# Editing a minibinder against a YdhG-like protein

The target was a YdhG-like domain-containing protein from Actinomycetes.

Target sequence: MAENKTQPTSVDPREFIASVEHPTRRADGEVLLEFMEEVTGKPPVMWGPTIVGFDEYFYRYDSGHEGTAPMVGFSPRKARLSLYGIKEAPESAELLAKLGKHKTAVACVYVNKLADIDLEVLKELVRVGHRHYAEVLDQSAER

Starting binder: DEEEQEEEFEKKAKIALKLAKNGINSPGGIEFVKELLEDEDFSQFFLMHYGPANYALLDKFVAQQ

The predicted pose of the binder on its target:
């Protein structure tokens, strides 16, 4: 069994979200907990202090480095929500153009609040991102 | 503090990518990136913020002989 170099924590994601001070970030976080679990069929898990992830994938690189990471997820930040795993699929760029108000970084997407975006578009972004990680990036079958 | 850790990781990530993309394979540069990839917290940060393709660039950089 391959060893996981990055491991999820045992902190309850629901307790974490309930503790978020900003009421908009907290309310949006509560929506995202149900939303991403429904879309992925996977329970929320904490990865580090603020990232809520859904499903995990195994990676192994030529140097021998291996581990696991979340497939998709989010983090409620002071001023915005960070969304993870929704830029990697071939379909993602076209869907992001329809998402509504957001900013992109190298691998993640920032939205100020869920009210600024079309949740049906986000649903598709999460669906295709999760599928891409599960079908293309996850190496669990080759462990 | 998570914001302070992320700022430190961001600085290191930019240096590591610059080294890997420019092919600067001095022993010190390779060791710097190798130690970063061995750090579980850094690896998680990097995969989430820069993605698996960029992680592969760092991995290839340190795997050179």
């Amino acid at each position: 069994m391959a060893e996981n170099k990055t491991q999820p924590t045992s902190v309850d994601p629901r307790e974490f979200i309930a503790s978020v001070e900003h009421p908009t970030r907290r309310a949006d976080g509560e929506v995202l907990l149900e939303f991403m679990e429904e879309v992925t069929g996977k329970p929320p898990v904490m990865w580090g202090p603020t990232i809520v992830g859904f499903d995990e994938y195994f990676y192994r690189y030529d140097s021998g480095h291996e581990g696991t990471a979340p497939m998709v997820g989010f983090s409620p930040r002071k001023a915005r929500l960070s969304l993870y795993g929704i830029k990697e699929a071939p379909e993602s760029a076209e869907l992001l153009a329809k998402l509504g108000k957001h900013k992109t970084a190298v691998a993640c997407v920032y939205v100020n609040k869920l009210a600024d975006i079309d949740l049906e578009v986000l649903k598709e972004l999460v669906r295709v991102g999760h599928r891409h990680y599960a079908e293309v990036l996850d190496q669990s079958a080759e462990r | 503090d998570e914001e302070e850790q992320e700022e430190e990781f961001e600085k290191k990530a930019k240096i590591a990518l610059k080294l890997a993309k420019n092919g600067i394979n001095s022993p010190g540069g390779i060791e710097f990136v190798k130690e970063l990839l061995e750090d579980e917290d850094f690896s998680q940060f990097f995969l989430m913020h820069y993605g698996p393709a960029n992680y592969a660039l760092l991995d290839k950089f340190v795997a050179q002989q």

All structures and binding outcomes here were predicted by computer, not measured.

## Aspartate at 40, methionine at 47

Aspartate in place of the binder's Glu40 and methionine in place of Leu47, both on helix 3, left predicted binding about the same. These conservative replacements still met target Lys5 and Tyr59, respectively. The starting design remained the current lead.

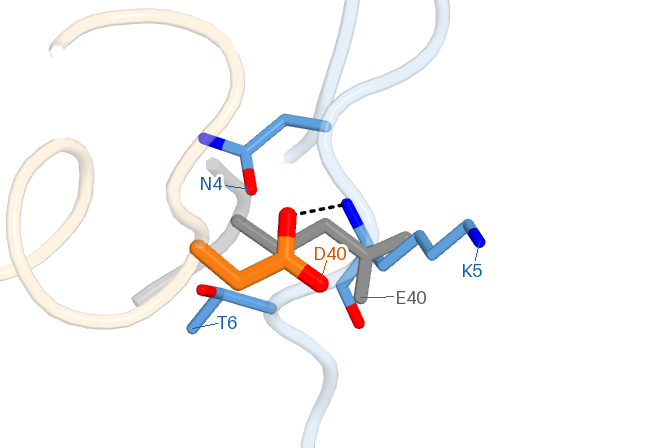
Aspartate (orange) replacing Glu40 (gray), with target Lys5 and Thr6 (blue). Here and below, any dashes link polar atoms that lie close in one sampled model; the description keeps to bonds found in a majority of the models.

## Aspartate at 40, leucine at 59

Aspartate in place of Glu40 with leucine in place of Asp59 also came out level. On helix 4, Leu59 gave up hydrogen bonds to target Asp62 and Ser63 but reached target His65, perhaps an even trade.

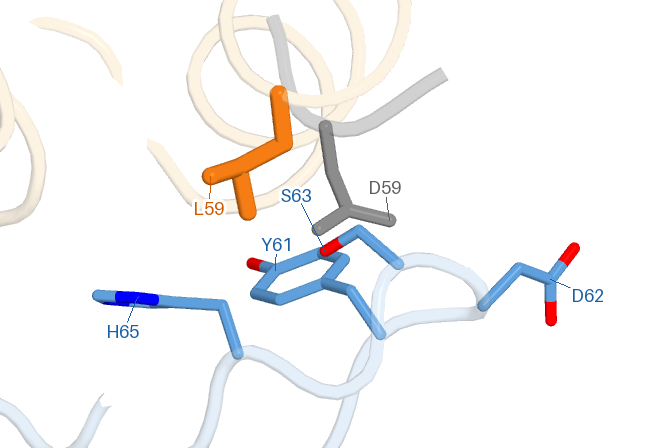
Leucine replacing Asp59, with target Ser63 and His65.

## Glutamine at 47, isoleucine at 50, methionine at 59

With glutamine in place of Leu47, isoleucine in place of Tyr50 and methionine in place of Asp59, predicted affinity fell sharply. The original residues had touched target Tyr59, Val106 and Tyr61, but the mutant could not be placed reliably enough for comparison.

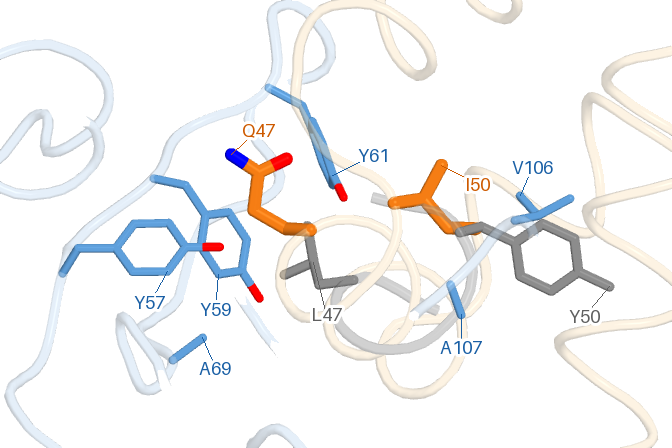
Gln47 and Ile50 edits, with target Tyr59 and Val106.

## Threonine at 40, lysine at 51, phenylalanine at 59

Threonine in place of Glu40, lysine in place of loop residue Gly51 and phenylalanine in place of Asp59 came out far behind in the prediction. No trustworthy arrangement emerged to explain why.

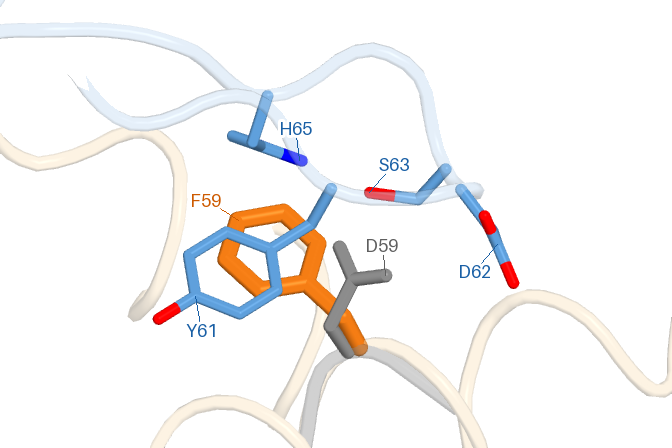
Phenylalanine replacing Asp59, overlaid on the earlier design's pose, with target Tyr61 and Ser63.

## Aspartate at 40, phenylalanine at 47

Aspartate in place of Glu40 with phenylalanine in place of Leu47 weakened the modelled interaction. Phe47 reached target Tyr57 and Tyr61 as well as Tyr59. Since Asp40 had appeared in neutral mutants, the rigid ring probably fitted poorly despite touching more.

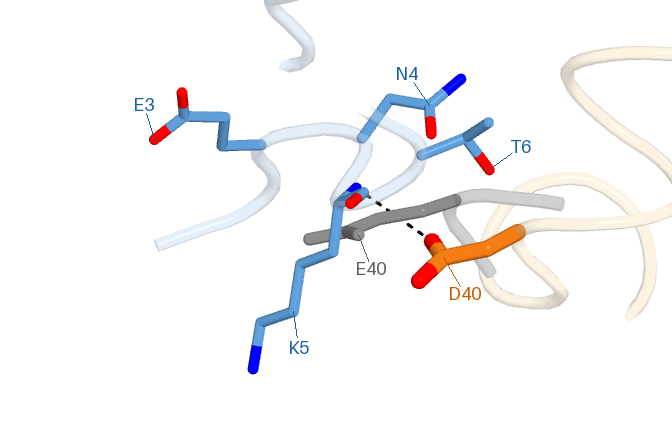
Aspartate replacing Glu40, with target Lys5 and Thr6.

## Histidine at 37, valine at 47, arginine at 52

The mutant with histidine in place of Leu37, valine in place of Leu47 and arginine in place of Pro52 was predicted to bind worse. Pro52 had made a backbone hydrogen bond to target Tyr61, but the new complex was too uncertain to interpret.

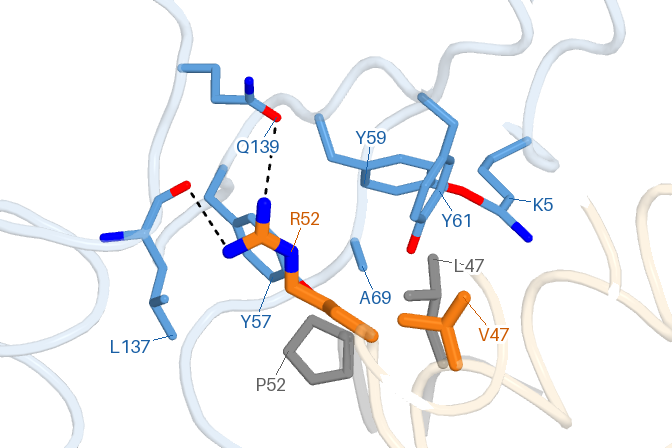
Arg52 and Val47 edits, with target Tyr59 and Tyr61.

## Aspartate at 6, serine at 38

Predicted affinity held steady with aspartate in place of Glu6 and serine in place of Glu38. The shorter acid on helix 1 kept the salt bridge to target Arg77, while Ser38 only grazed target His65, where glutamate had rested.

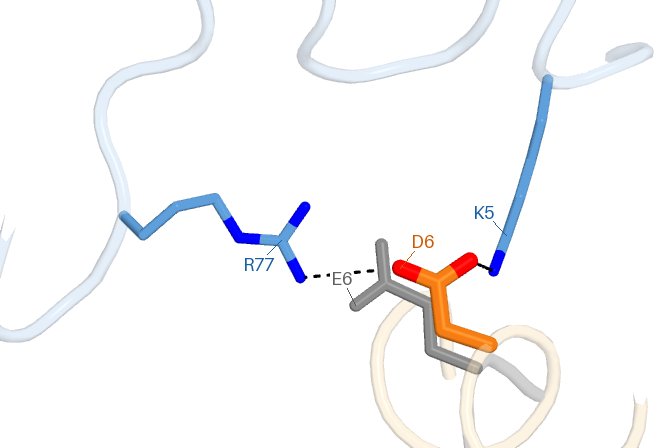
Aspartate replacing Glu6, with target Arg77.

## Aspartate at 6, leucine at 44

Aspartate in place of Glu6 with leucine in place of Gln44 came out far ahead in the prediction. On helix 3, Gln44 had lain against target Thr6 and Trp47; leucine settled against Trp47 and Ile51. Binder Tyr55 also gained a hydrogen bond to target His65.

Asp6 simply kept its salt bridge, as in the preceding neutral mutant, so the likelier cause was swapping a polar amide for hydrocarbon on a greasy patch. Both edits entered the current lead.

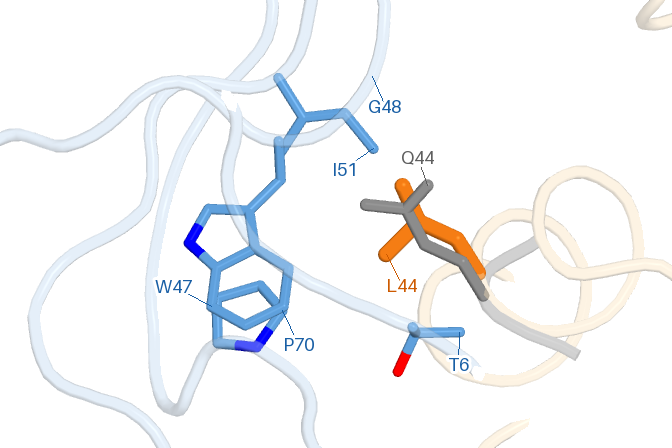
Leucine replacing Gln44, with target Trp47 and Ile51.

## Tyrosine at 40, phenylalanine at 47, valine at 48

Tyrosine in place of Glu40, phenylalanine in place of Leu47 and valine in place of Met48 lowered predicted affinity. The short valine lost methionine's contact with target Pro70, which may have contributed, although Phe47 was again a suspect.

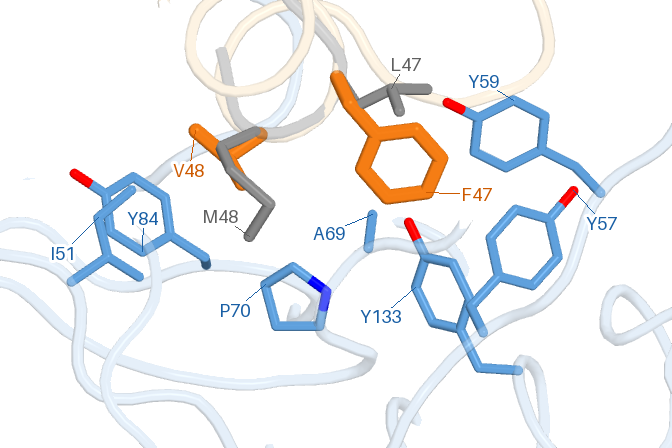
Val48 and Phe47 edits, with target Tyr59 and Pro70.

## Tryptophan at 37 and 40

With tryptophan in place of both Leu37 and Glu40, the modelled interaction got weaker. From helix 2, Trp37 reached target Tyr61 and His65, and Trp40 still met target Lys5, so the contacts did not explain the loss.

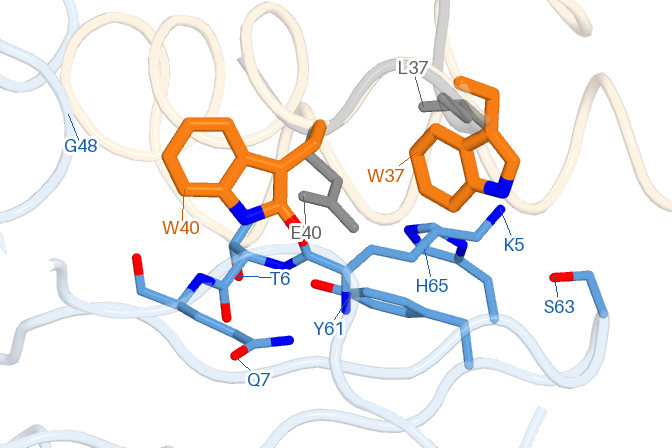
Trp37 and Trp40 edits, with target Lys5 and His65.

## Aspartate at 40, 51 and 63

Aspartate in place of Glu40, Gly51 and Ala63 was predicted to bind far worse. Asp51 brought a negative charge close to target Glu88, suggesting repulsion. The mutant carrying Lys51 had also fared badly, however, so the loop may need glycine's small size or flexibility.

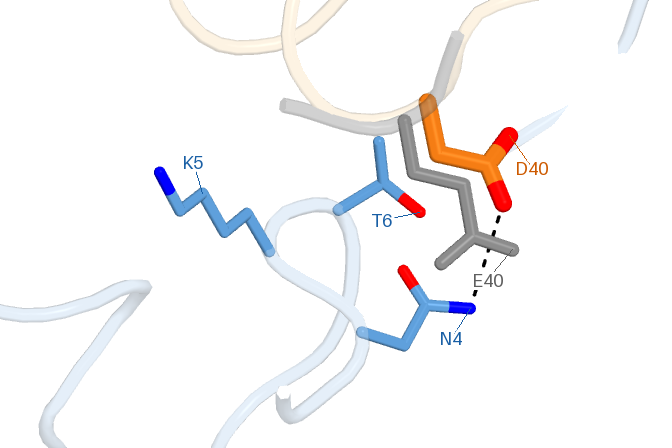
Aspartate replacing Glu40, with target Asn4 and Thr6.

## Alanine at 29, asparagine at 49, phenylalanine at 50

Alanine in place of Gly29, asparagine in place of His49 and phenylalanine in place of Tyr50 made little difference to the prediction. Asn49 lost histidine's contacts with target Tyr84 and Cys108 but kept the backbone hydrogen bond to Ala107. Phe50 still met target Val106, and position 29 had no lasting partner.

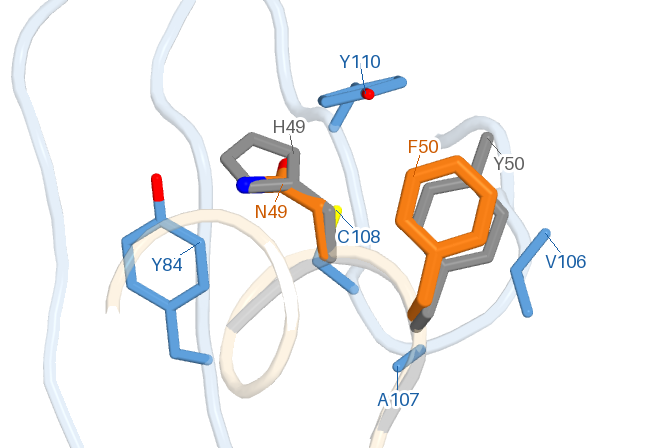
Asn49 and Phe50 edits, with target Val106 and Ala107.

## Arginine at 3, serine at 6, tyrosine at 40

Arginine in place of Glu3, serine in place of Asp6 and tyrosine in place of Glu40 came out behind in the prediction. Ser6 lost the salt bridge to target Arg77, and Arg3 found no partner. Removing acids beside target Arg77 and Lys78 plausibly cost electrostatic attraction.

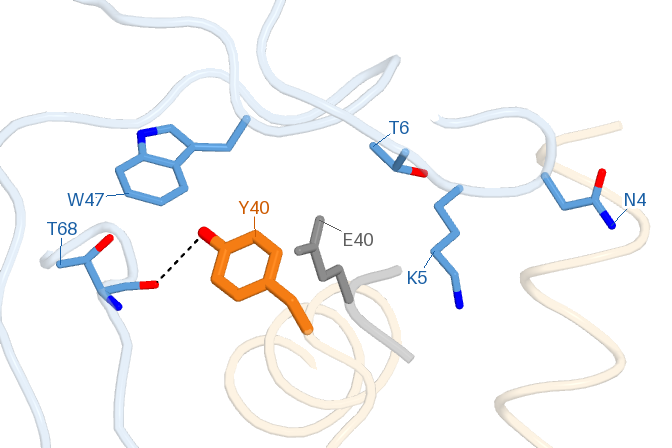
Tyrosine replacing Glu40, with target Lys5 and Thr68.

## Proline at 3, aspartate at 43, tyrosine at 56

Predicted affinity fell with proline in place of Glu3, aspartate in place of Ser43 and tyrosine in place of Ala56. Asp43 gained a salt bridge to target Lys5, and Tyr56 kept alanine's partner, target Tyr61. Proline may have unsettled helix 1, but its effect was not isolated.

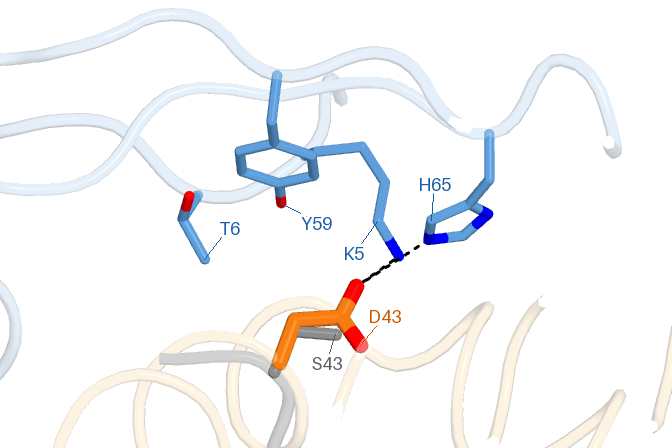
Aspartate replacing Ser43, with target Lys5.

## Glutamate at 59, lysine at 63

Glutamate in place of Asp59 and lysine in place of Ala63 weakened the modelled interaction. Glu59 kept a hydrogen bond to target Ser63 and added one to His65, while Lys63 met target Asp62. These gains left the decline unexplained.

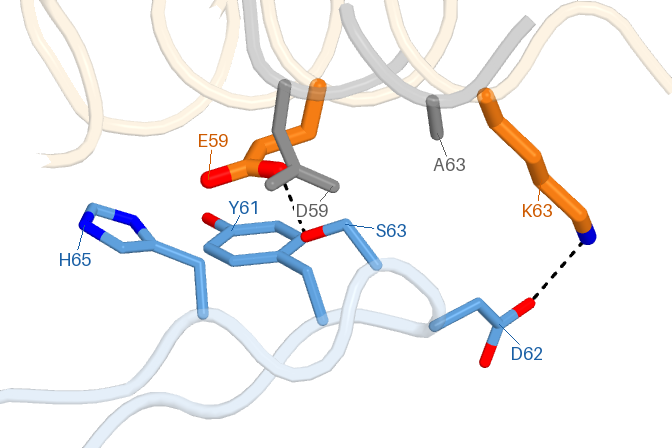
Glu59 and Lys63 edits, with target Asp62, Ser63 and His65.

## Valine at 2, arginine at 5 and 60

The mutant with valine in place of Glu2 and arginine in place of both Gln5 and Lys60 was predicted to bind better. Glu2 had rested on target Thr50; valine covered Pro49 as well, a reasonable nonpolar match. Arg5 only brushed target Pro49, and Arg60 made no lasting contact. No edit could be credited alone, and all three joined the current lead.

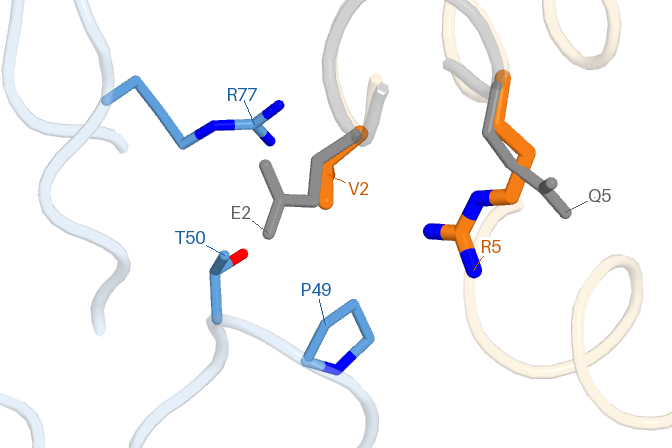
Val2 and Arg5 edits, with target Pro49 and Thr50.

## Proline at 3, asparagine at 49, phenylalanine at 50

Proline in place of Glu3, asparagine in place of His49 and phenylalanine in place of Tyr50 lowered predicted affinity. In the current lead, Glu3 formed a salt bridge with target Arg77 and touched Lys78; proline did neither. The other two edits had been tolerated earlier, making proline the likely cause.

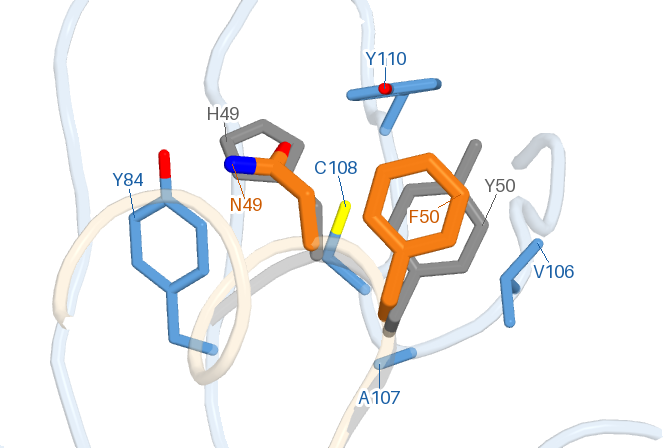
Asn49 and Phe50 edits, with target Tyr84 and Val106.

## Asparagine at 49, phenylalanine at 50 and 55

Asparagine in place of His49 with phenylalanine in place of both Tyr50 and Tyr55 left predicted binding essentially unchanged. Phe55 kept target Tyr61 and added His65, while the contacts with target Ala107 and Val106 survived. Neither tyrosine hydroxyl seemed essential, and the current lead stood.

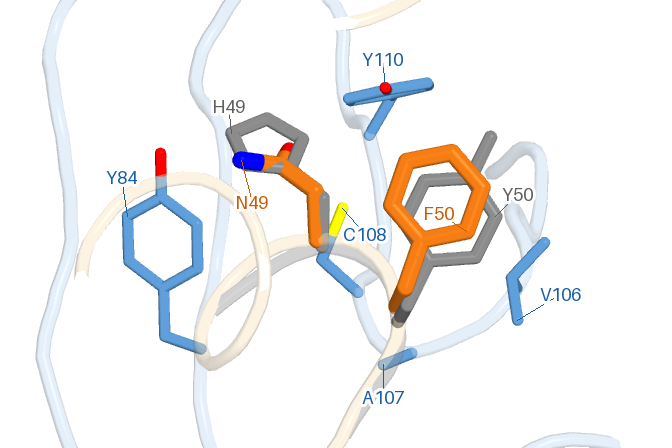
Asn49 and Phe50 edits, with target Val106 and Cys108.

## What this target wanted

The best design carried Val2, Arg5, Asp6, Leu44 and Arg60. Its interface was modelled with confidence, and it was predicted to bind far better than the start.

Final binder: DVEERDEEFEKKAKIALKLAKNGINSPGGIEFVKELLEDEDFSLFFLMHYGPANYALLDRFVAQQ

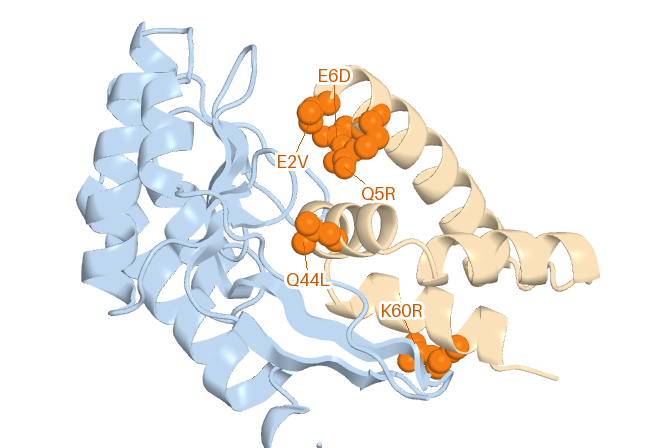
The final complex, with the target pale blue, the binder pale orange and changed side chains as orange spheres.

The predictions favored a largely nonpolar face on helix 3, most clearly leucine at 44 against target Trp47 and Ile51. Beside it, they favored leucine or methionine at 47 on target Tyr59, methionine at 48 on target Pro70 and Tyr84, a backbone hydrogen bond from 49 to target Ala107, and an aromatic ring at 50 on target Val106.

On helix 1, the preferred pattern was acids at 3 and 6 facing target Arg77, with valine at 2 over target Pro49. Helix 4 gathered Pro52, an aromatic residue at 55, Ala56 and Asp59 around target Tyr61.

The edits to avoid, all inferred from combined changes, were replacing Gly51, stripping the acids from 3 and 6, and placing proline at 3 or aromatic rings at 40 or 47. Extra contacts alone did not reliably raise predicted affinity.